# Minibinder mutations against ribosomal protein bS18-alanine N-acetyltransferase

The target was the [ribosomal protein bS18]-alanine N-acetyltransferase from Bacillota.

Target sequence: MKRGRLMADIIIAPMTSGQVEAVAAIEKECFSTPWSNKAFSDAVESELYAYITAIAGEDGTVAGYAGMQVVLDEAEITNIAVAAPYRKRGIAVKLLEGLEMICRKKNVKYLHLEVRESNTAARSLYGKMGFEIDGIRKSFYQKPTENAVLMTKVL

Starting binder: MNEYLKELKKLFKRLEKLFKKELKKSGLDDDEAQKFLEDFVKELREKLSEAFKEIDKEEDDDEKSKKLFKSYRREFLRIFRESYQKFRKKVLQ

This is the structural model for those sequences.
Amino acid sequence: MKRGRLMADIIIAPMTSGQVEAVAAIEKECFSTPWSNKAFSDAVESELYAYITAIAGEDGTVAGYAGMQVVLDEAEITNIAVAAPYRKRGIAVKLLEGLEMICRKKNVKYLHLEVRESNTAARSLYGKMGFEIDGIRKSFYQKPTENAVLMTKVL
Amino acid sequence: MNEYLKELKKLFKRLEKLFKKELKKSGLDDDEAQKFLEDFVKELREKLSEAFKEIDKEEDDDEKSKKLFKSYRREFLRIFRESYQKFRKKVLQ
Repeated sequence: MKRGRLMADIIIAPMTSGQVEAVAAIEKECFSTPWSNKAFSDAVESELYAYITAIAGEDGTVAGYAGMQVVLDEAEITNIAVAAPYRKRGIAVKLLEGLEMICRKKNVKYLHLEVRESNTAARSLYGKMGFEIDGIRKSFYQKPTENAVLMTKVL
Repeated sequence: MNEYLKELKKLFKRLEKLFKKELKKSGLDDDEAQKFLEDFVKELREKLSEAFKEIDKEEDDDEKSKKLFKSYRREFLRIFRESYQKFRKKVLQ
């Protein structure tokens, strides 16, 4: 029997420079205006950003990632995505819980995000996790143009 | 002064201090760093001026003032995030 991790096990860990290519690939699949490899590399080295990955399989396959910019006692989620093969397995929840844990360690009081108005699945998930709607930003998203729903979790 | 406006002014000063610190760490030459700082401060100052006008109009409605405050606080943080990303792009060239 090949020695390895249980396929159901997901480890949340800080994003490393070696993971940037895999993360950027997921980003390109998920977003119409994706971050570049250089932007992710810069974020990994920045004290203002906190990026984490969801790791699956024995070879360290990146199943998903999330990150935020922490400014003073507030944080804004910048990216969150799960690779298509790994969706609907609770990985987004684990990533959000990982970001929240970092926020608590840094004494962050407000965790913010923006989400496409049409993304009812993400909005439902965020609501269940304790995020509340606190505004709408018109025409915030492009390709296609769409409003953003602004949501905040008080920690 | 309205407590919400006082809090926004405190946020302005804290964000300016943080932005200066990050520019100093960036390795940009002094002229480039100064230009990014000036653009950031100008945008924040304009948004603070808007906040004063809008929140002052609602001085008798704390619920509405609080909602406006939260909105402008979020705008200040967005301006910081976007301005930070702009100068990081320059650094990464």

All structures and binding outcomes here are predictions from modeled interfaces, not measurements.

## Mutant 1: R14A/K21E/E22K/R81V

Binder R14 packed on target L72 and binder E22 on target L48, while K21 had no stable partner. Binder R81 lay against target Q69 and E76 and formed a salt bridge with E114.

The mutant greatly underperformed the starting design in silico. K22 paired with target E47, but A14 only grazed L72, E21 stayed free, and V81 kept just Q69. Binder Y84 also lost target S46 and Y49. No single mutation could be blamed.

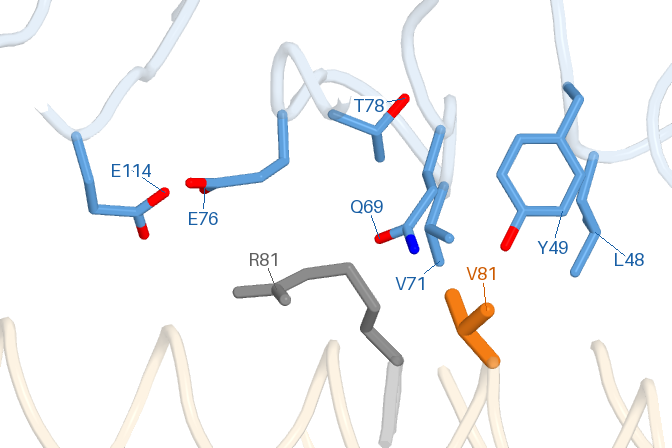
R81V near target Q69, E76 and E114, with the old side chain gray, the new one orange and target residues blue. Dashes in these pictures mark polar contacts in a single prediction; only those that persist from model to model count as bonds in the text.

## Mutant 2: R73L/R74N/Q85M

On helix 3, binder R73 paired with target E74. Binder R74 paired with target E76 and D134, packed on H112 and L150, and hydrogen-bonded to the L113 backbone. Binder Q85 brushed target W35 and Y49.

These mutations were predicted to impair binding severely. L73 hardly reached target E74, N74 held nothing steadily, and M85 skimmed Y49. Losing both charge pairing and packing on the target's strands probably explained the drop.

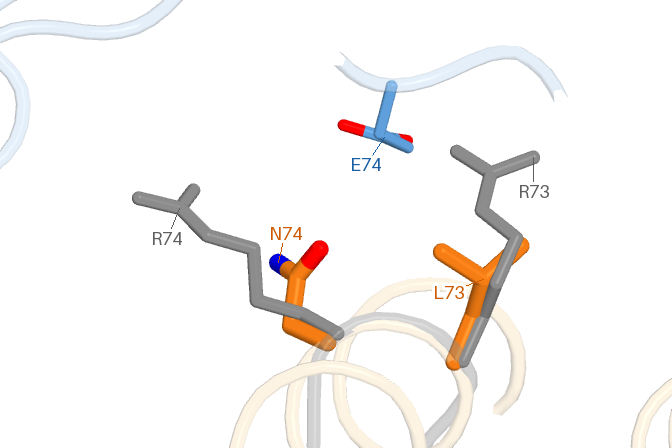
R74N and R73L near target E74, with the old binder overlaid on the new pose.

## Mutant 3: R73S

This mutation isolated binder R73, which packed and paired with target E74.

It underperformed the starting design in silico. S73 made no lasting contact, suggesting that this position needed a long, positive side chain to reach the glutamate.

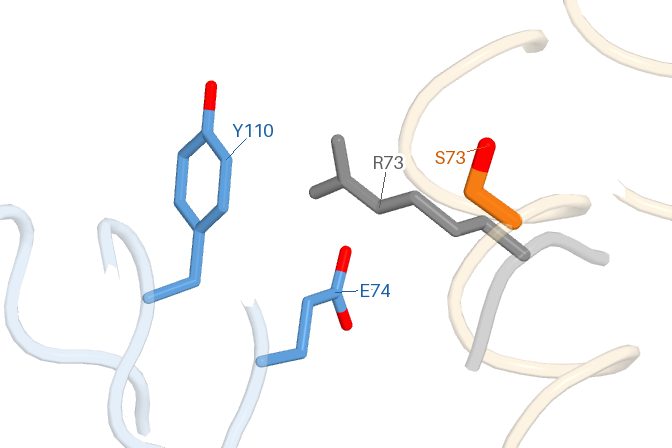
R73S with target E74 and Y110.

## Mutant 4: K70R/S71I/R74L

Binder K70 and S71 had no steady partners. Binder R74 spanned target E76, H112, L113, D134 and L150.

The combination was predicted to improve binding and became the current lead. R70 formed a salt bridge with target D134, and I71 lightly touched D134, G135 and L150. L74 packed on target H112, D134 and L150, with a backbone hydrogen bond to R137. Leucine plausibly preserved the packing that asparagine had lost while R70 took over the charge pairing, though none was tested alone.

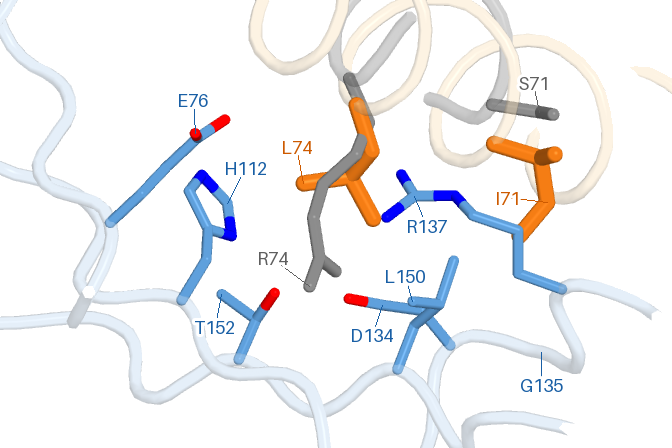
R74L and S71I with target H112, D134, R137 and L150.

## Mutant 5: L74Y/R81T/L92F

Binder L74 sat on target H112, D134 and L150. Binder R81 packed on target Q69 and paired with E76 and E114, close to the like-charged R137. Binder L92 rested on target K38 and D42.

In silico, the mutant fell far below the current lead. Y74 hydrogen-bonded to target E76 and E114 but lost D134 and R137. T81 hydrogen-bonded to target Q69, and F92 stayed on K38 and D42. The new hydrogen bonds may have been poor substitutes for the lost salt bridges.

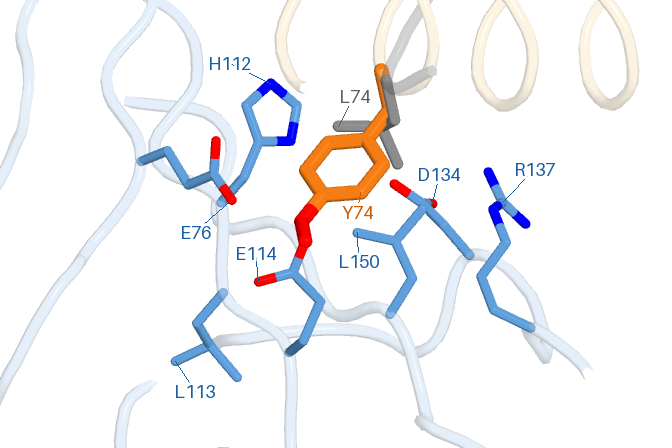
L74Y with target E76, H112, E114 and L150.

## Mutant 6: R70M/E75N/Q85F

Binder R70 paired with target D134, binder E75 paired with target R137, and binder Q85 hydrogen-bonded to target Y49.

A large loss of binding was predicted. M70 packed on target Y110, N75 had no stable partner, and F85 merely brushed Y49. Each mutation removed a polar interaction, so weaker charge and hydrogen-bond matching was the likely cause.

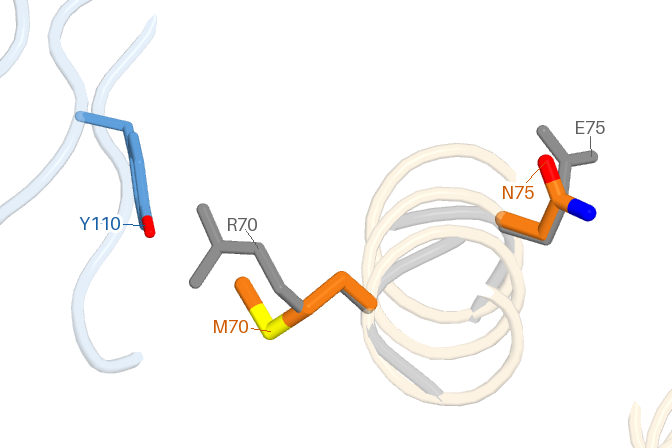
R70M and E75N near target Y110, with the old binder overlaid on the new pose.

## Mutant 7: E59K/R88M/L92A

Binder E59 lay in a loop without target contacts. Binder R88 paired with target D42, and binder L92 packed on target K38 and D42.

This mutant underperformed the current lead by a wide margin in silico. K59 remained free, M88 touched target D42 without a complementary charge, and A92 scarcely reached K38. The end of helix 3 probably lost its hold.

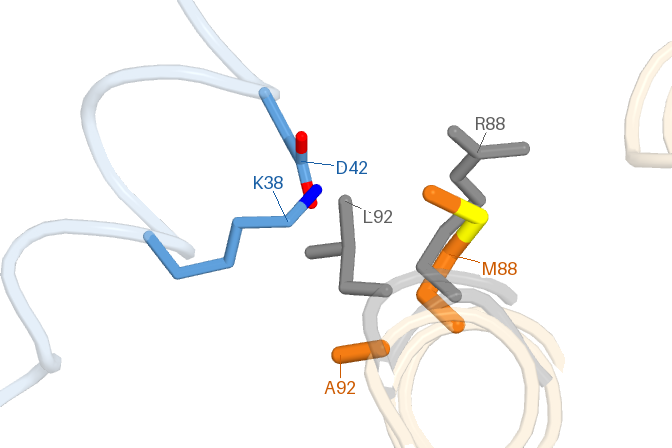
L92A and R88M with target K38 and D42.

## Mutant 8: L15I/L77Y/Y84D

Binder L15 grazed target V71 and L72, and binder L77 packed on target V71 and E74. Binder Y84 covered target L48 and Y49 and hydrogen-bonded to S46.

The set was predicted to impair binding strongly. I15 skimmed target L72, Y77 added a hydrogen bond to D73, and D84 hydrogen-bonded to Y49 and Q69. However, position 84 stopped covering target L48, and binder K25 and E75 lost their salt bridges. These losses may have outweighed the gains.

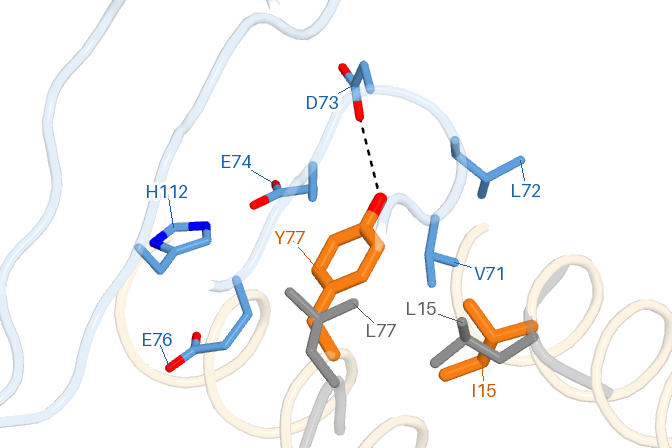
L77Y and L15I with target V71, L72, D73 and E74.

## Mutant 9: R81V

Binder R81, now mutated alone, packed on target Q69 and paired with E76 and E114 near the positive R137.

Valine outperformed arginine in silico, and this mutant became the current lead. V81 packed on target L48 and Q69. The pose shifted, bringing binder L15 and L18 onto target L72 and binder R14 into a salt bridge with target D73. Binder R78 now paired with target E76 and E114. A compact side chain may have let the helices settle better, although the same mutation had not rescued mutant 1, with its different background and accompanying changes.

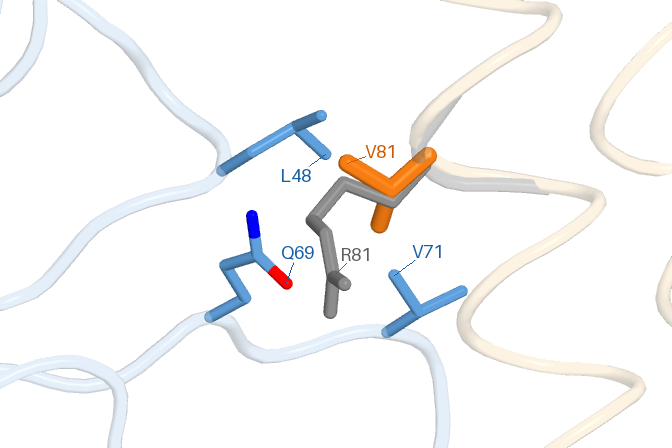
R81V with target L48, Q69 and V71, with the old binder overlaid on the new pose.

## Mutant 10: R70H/I71Y/R78D

Binder R70 paired with target E132 and D134 and packed on Y110 and T152. Binder I71 packed on target D134 and L150, while binder R78 paired with target E76 and E114.

Predicted binding was far poorer than for the current lead. The pose was too uncertain to assign contacts. Removing both arginines and introducing an aspartate near the target's glutamates was a plausible cause.

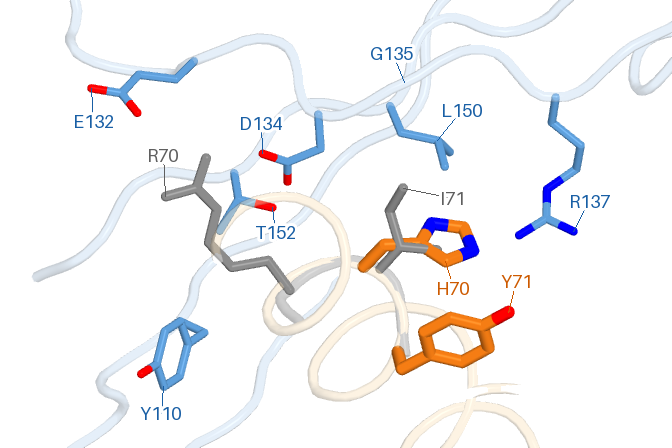
R70H and I71Y near target E132, D134 and L150, with the mutant overlaid on the earlier pose.

## Mutant 11: L11K/L18Y/F52K/D60G

On helix 1, binder L11 grazed target L72 and E74, and binder L18 packed on target L72. Binder F52 and D60 had no steady target contacts.

The mutant outperformed the current lead in silico and replaced it. K11 paired with target D73 and packed on E74, while Y18 covered both V71 and L72. Binder L77 gained packing on target V71 and E76, and K52 and G60 stayed free. A positive charge beside acidic residues and a ring over hydrophobic ones probably helped, but their contributions were not separated.

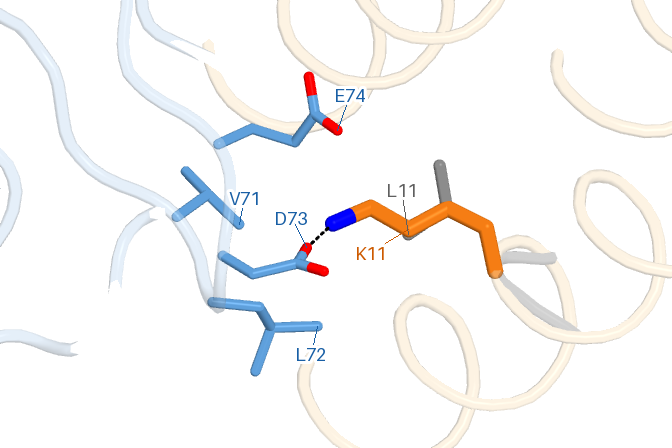
L11K with target L72, D73 and E74.

## Mutant 12: F80M

Binder F80 packed on target V71.

Methionine was predicted to impair binding. M80 still touched target V71, and binder K11 gained a salt bridge with target E74, so the contacts did not explain the decline. A rigid ring may simply have fitted better than a flexible chain.

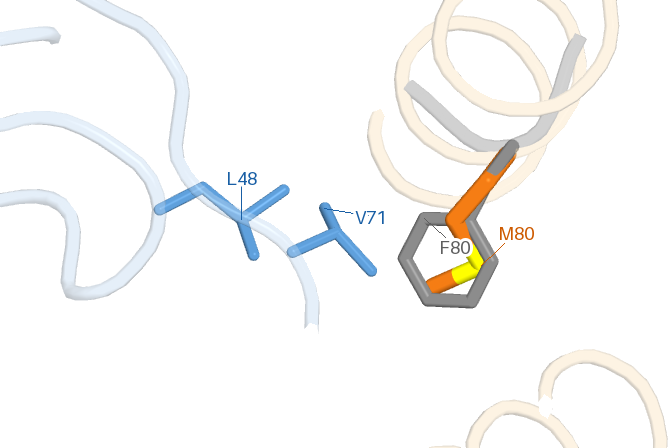
F80M with target L48 and V71.

## Mutant 13: E3K/D56L/R78Q

Binder E3 and D56 had no stable target partners. Binder R78 paired with target E76 and E114, near R137.

The mutant markedly underperformed the current lead in silico. K3 and L56 remained free, while Q78 hydrogen-bonded to target R137. Losing the salt bridges probably cost more than was gained by relieving repulsion from R137.

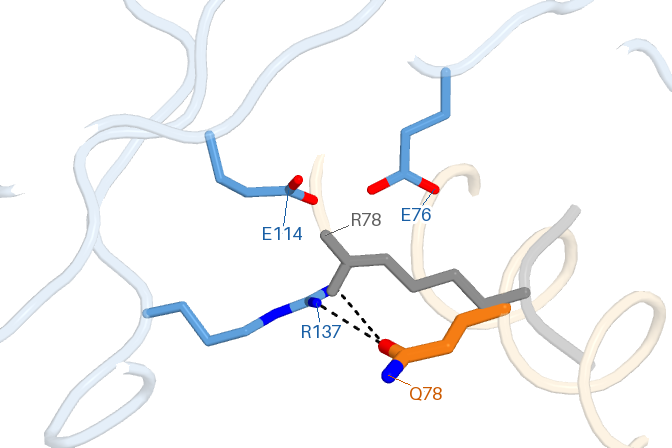
R78Q with target E76, E114 and R137.

## Mutant 14: R14V/K67H/L77F/Y84K

Binder R14 contacted target L72 and D73, and binder K67 packed on target D134. Binder L77 lay across target V71, E74, A75 and E76, and binder Y84 covered target L48.

Together, the mutations were predicted to impair binding substantially. H67 hydrogen-bonded to the backbone of target D134 and F77 extended to Q69, but V14 and K84 only brushed L72 and L48. As in mutant 8, enlarging position 77 while removing the ring at 84 may have disturbed the packing.

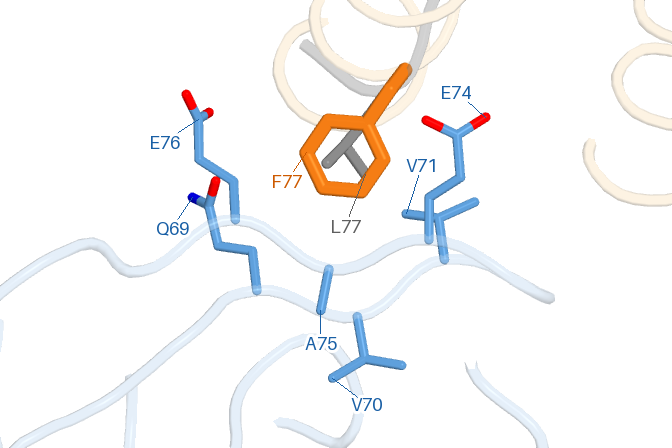
L77F with target Q69, V71, E74, A75 and E76.

## Mutant 15: E3K/S49A/R78Q

Binder E3 and S49 made no steady target contacts, whereas binder R78 paired with target E76 and E114.

In silico, this mutant fared far worse than the current lead. K3 and A49 stayed free. Q78 hydrogen-bonded to target E76, E114 and R137, while binder F69 and R70 lost their packing on target Y110. Neutral hydrogen bonds apparently could not replace arginine's charge, although E3K accompanied R78Q both times.

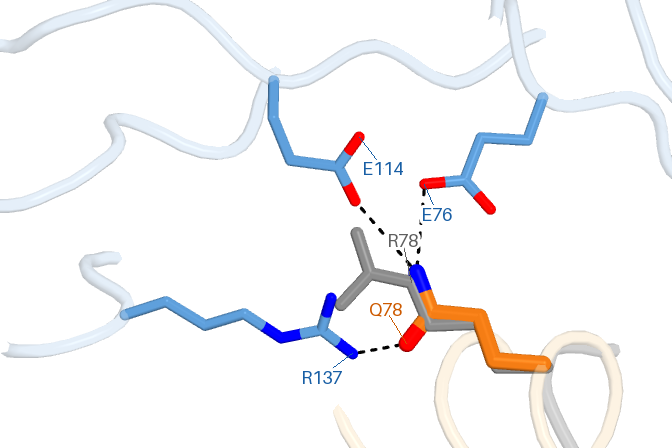
R78Q with target E76, E114 and R137.

## Mutant 16: R14A

Binder R14 packed on target L72 and paired with D73.

Predicted binding was essentially unchanged, and the current lead was kept. A14 barely reached target L72. The lost salt bridge may have been redundant, since binder K11 and R73 also paired with target D73 in the current lead.

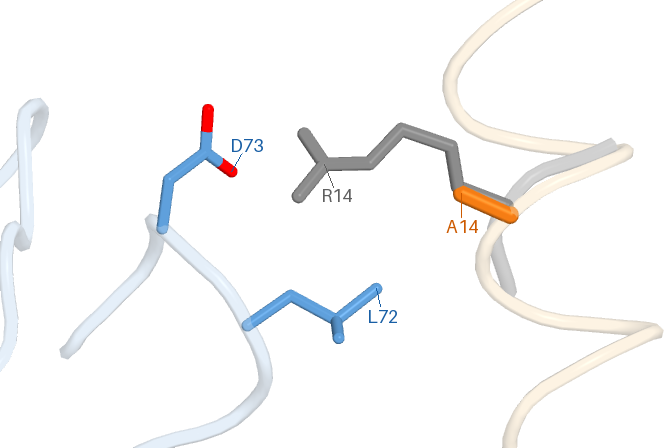
R14A with target L72 and D73.

## The final design and what the target wants

Mutant 11 was the best design overall, carrying K70R/S71I/R74L, R81V and L11K/L18Y/F52K/D60G. It far outperformed the starting design in silico, with a confidently modeled interface.

Final binder: MNEYLKELKKKFKRLEKYFKKELKKSGLDDDEAQKFLEDFVKELREKLSEAKKEIDKEEGDDEKSKKLFRIYRLEFLRIFVESYQKFRKKVLQ

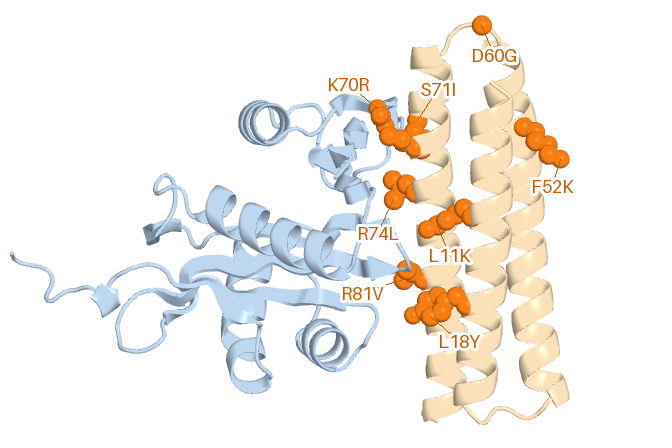
The final complex, with the target pale blue, the binder pale orange and side chains that differ from the start as orange spheres.

The predictions favored long, positive side chains on helix 3 facing the target's acidic strands: binder R70 against target E132 and D134, R73 against D73 and E74, and R78 against E76 and E114. Binder E75 supplied the opposite charge for target R137.

Between these charges, the preferred designs used aliphatic residues: binder I71 on target L150, L74 on H112, L77 across V71 and E74 to E76, and V81 on Q69. Aromatic binder residues Y18, F80 and Y84 covered the target's hydrophobic L48, V71 and L72. On helix 1, K11 paired with target D73, while R14 appeared dispensable.

The predictions argued against removing the charge at binder positions 70, 73 or 78, putting larger rings at 74 or 77, or giving up the rings at 80 and 84. Only R73S, F80M, R81V and R14A were tested alone, so the other preferences remain inferences from combined mutations.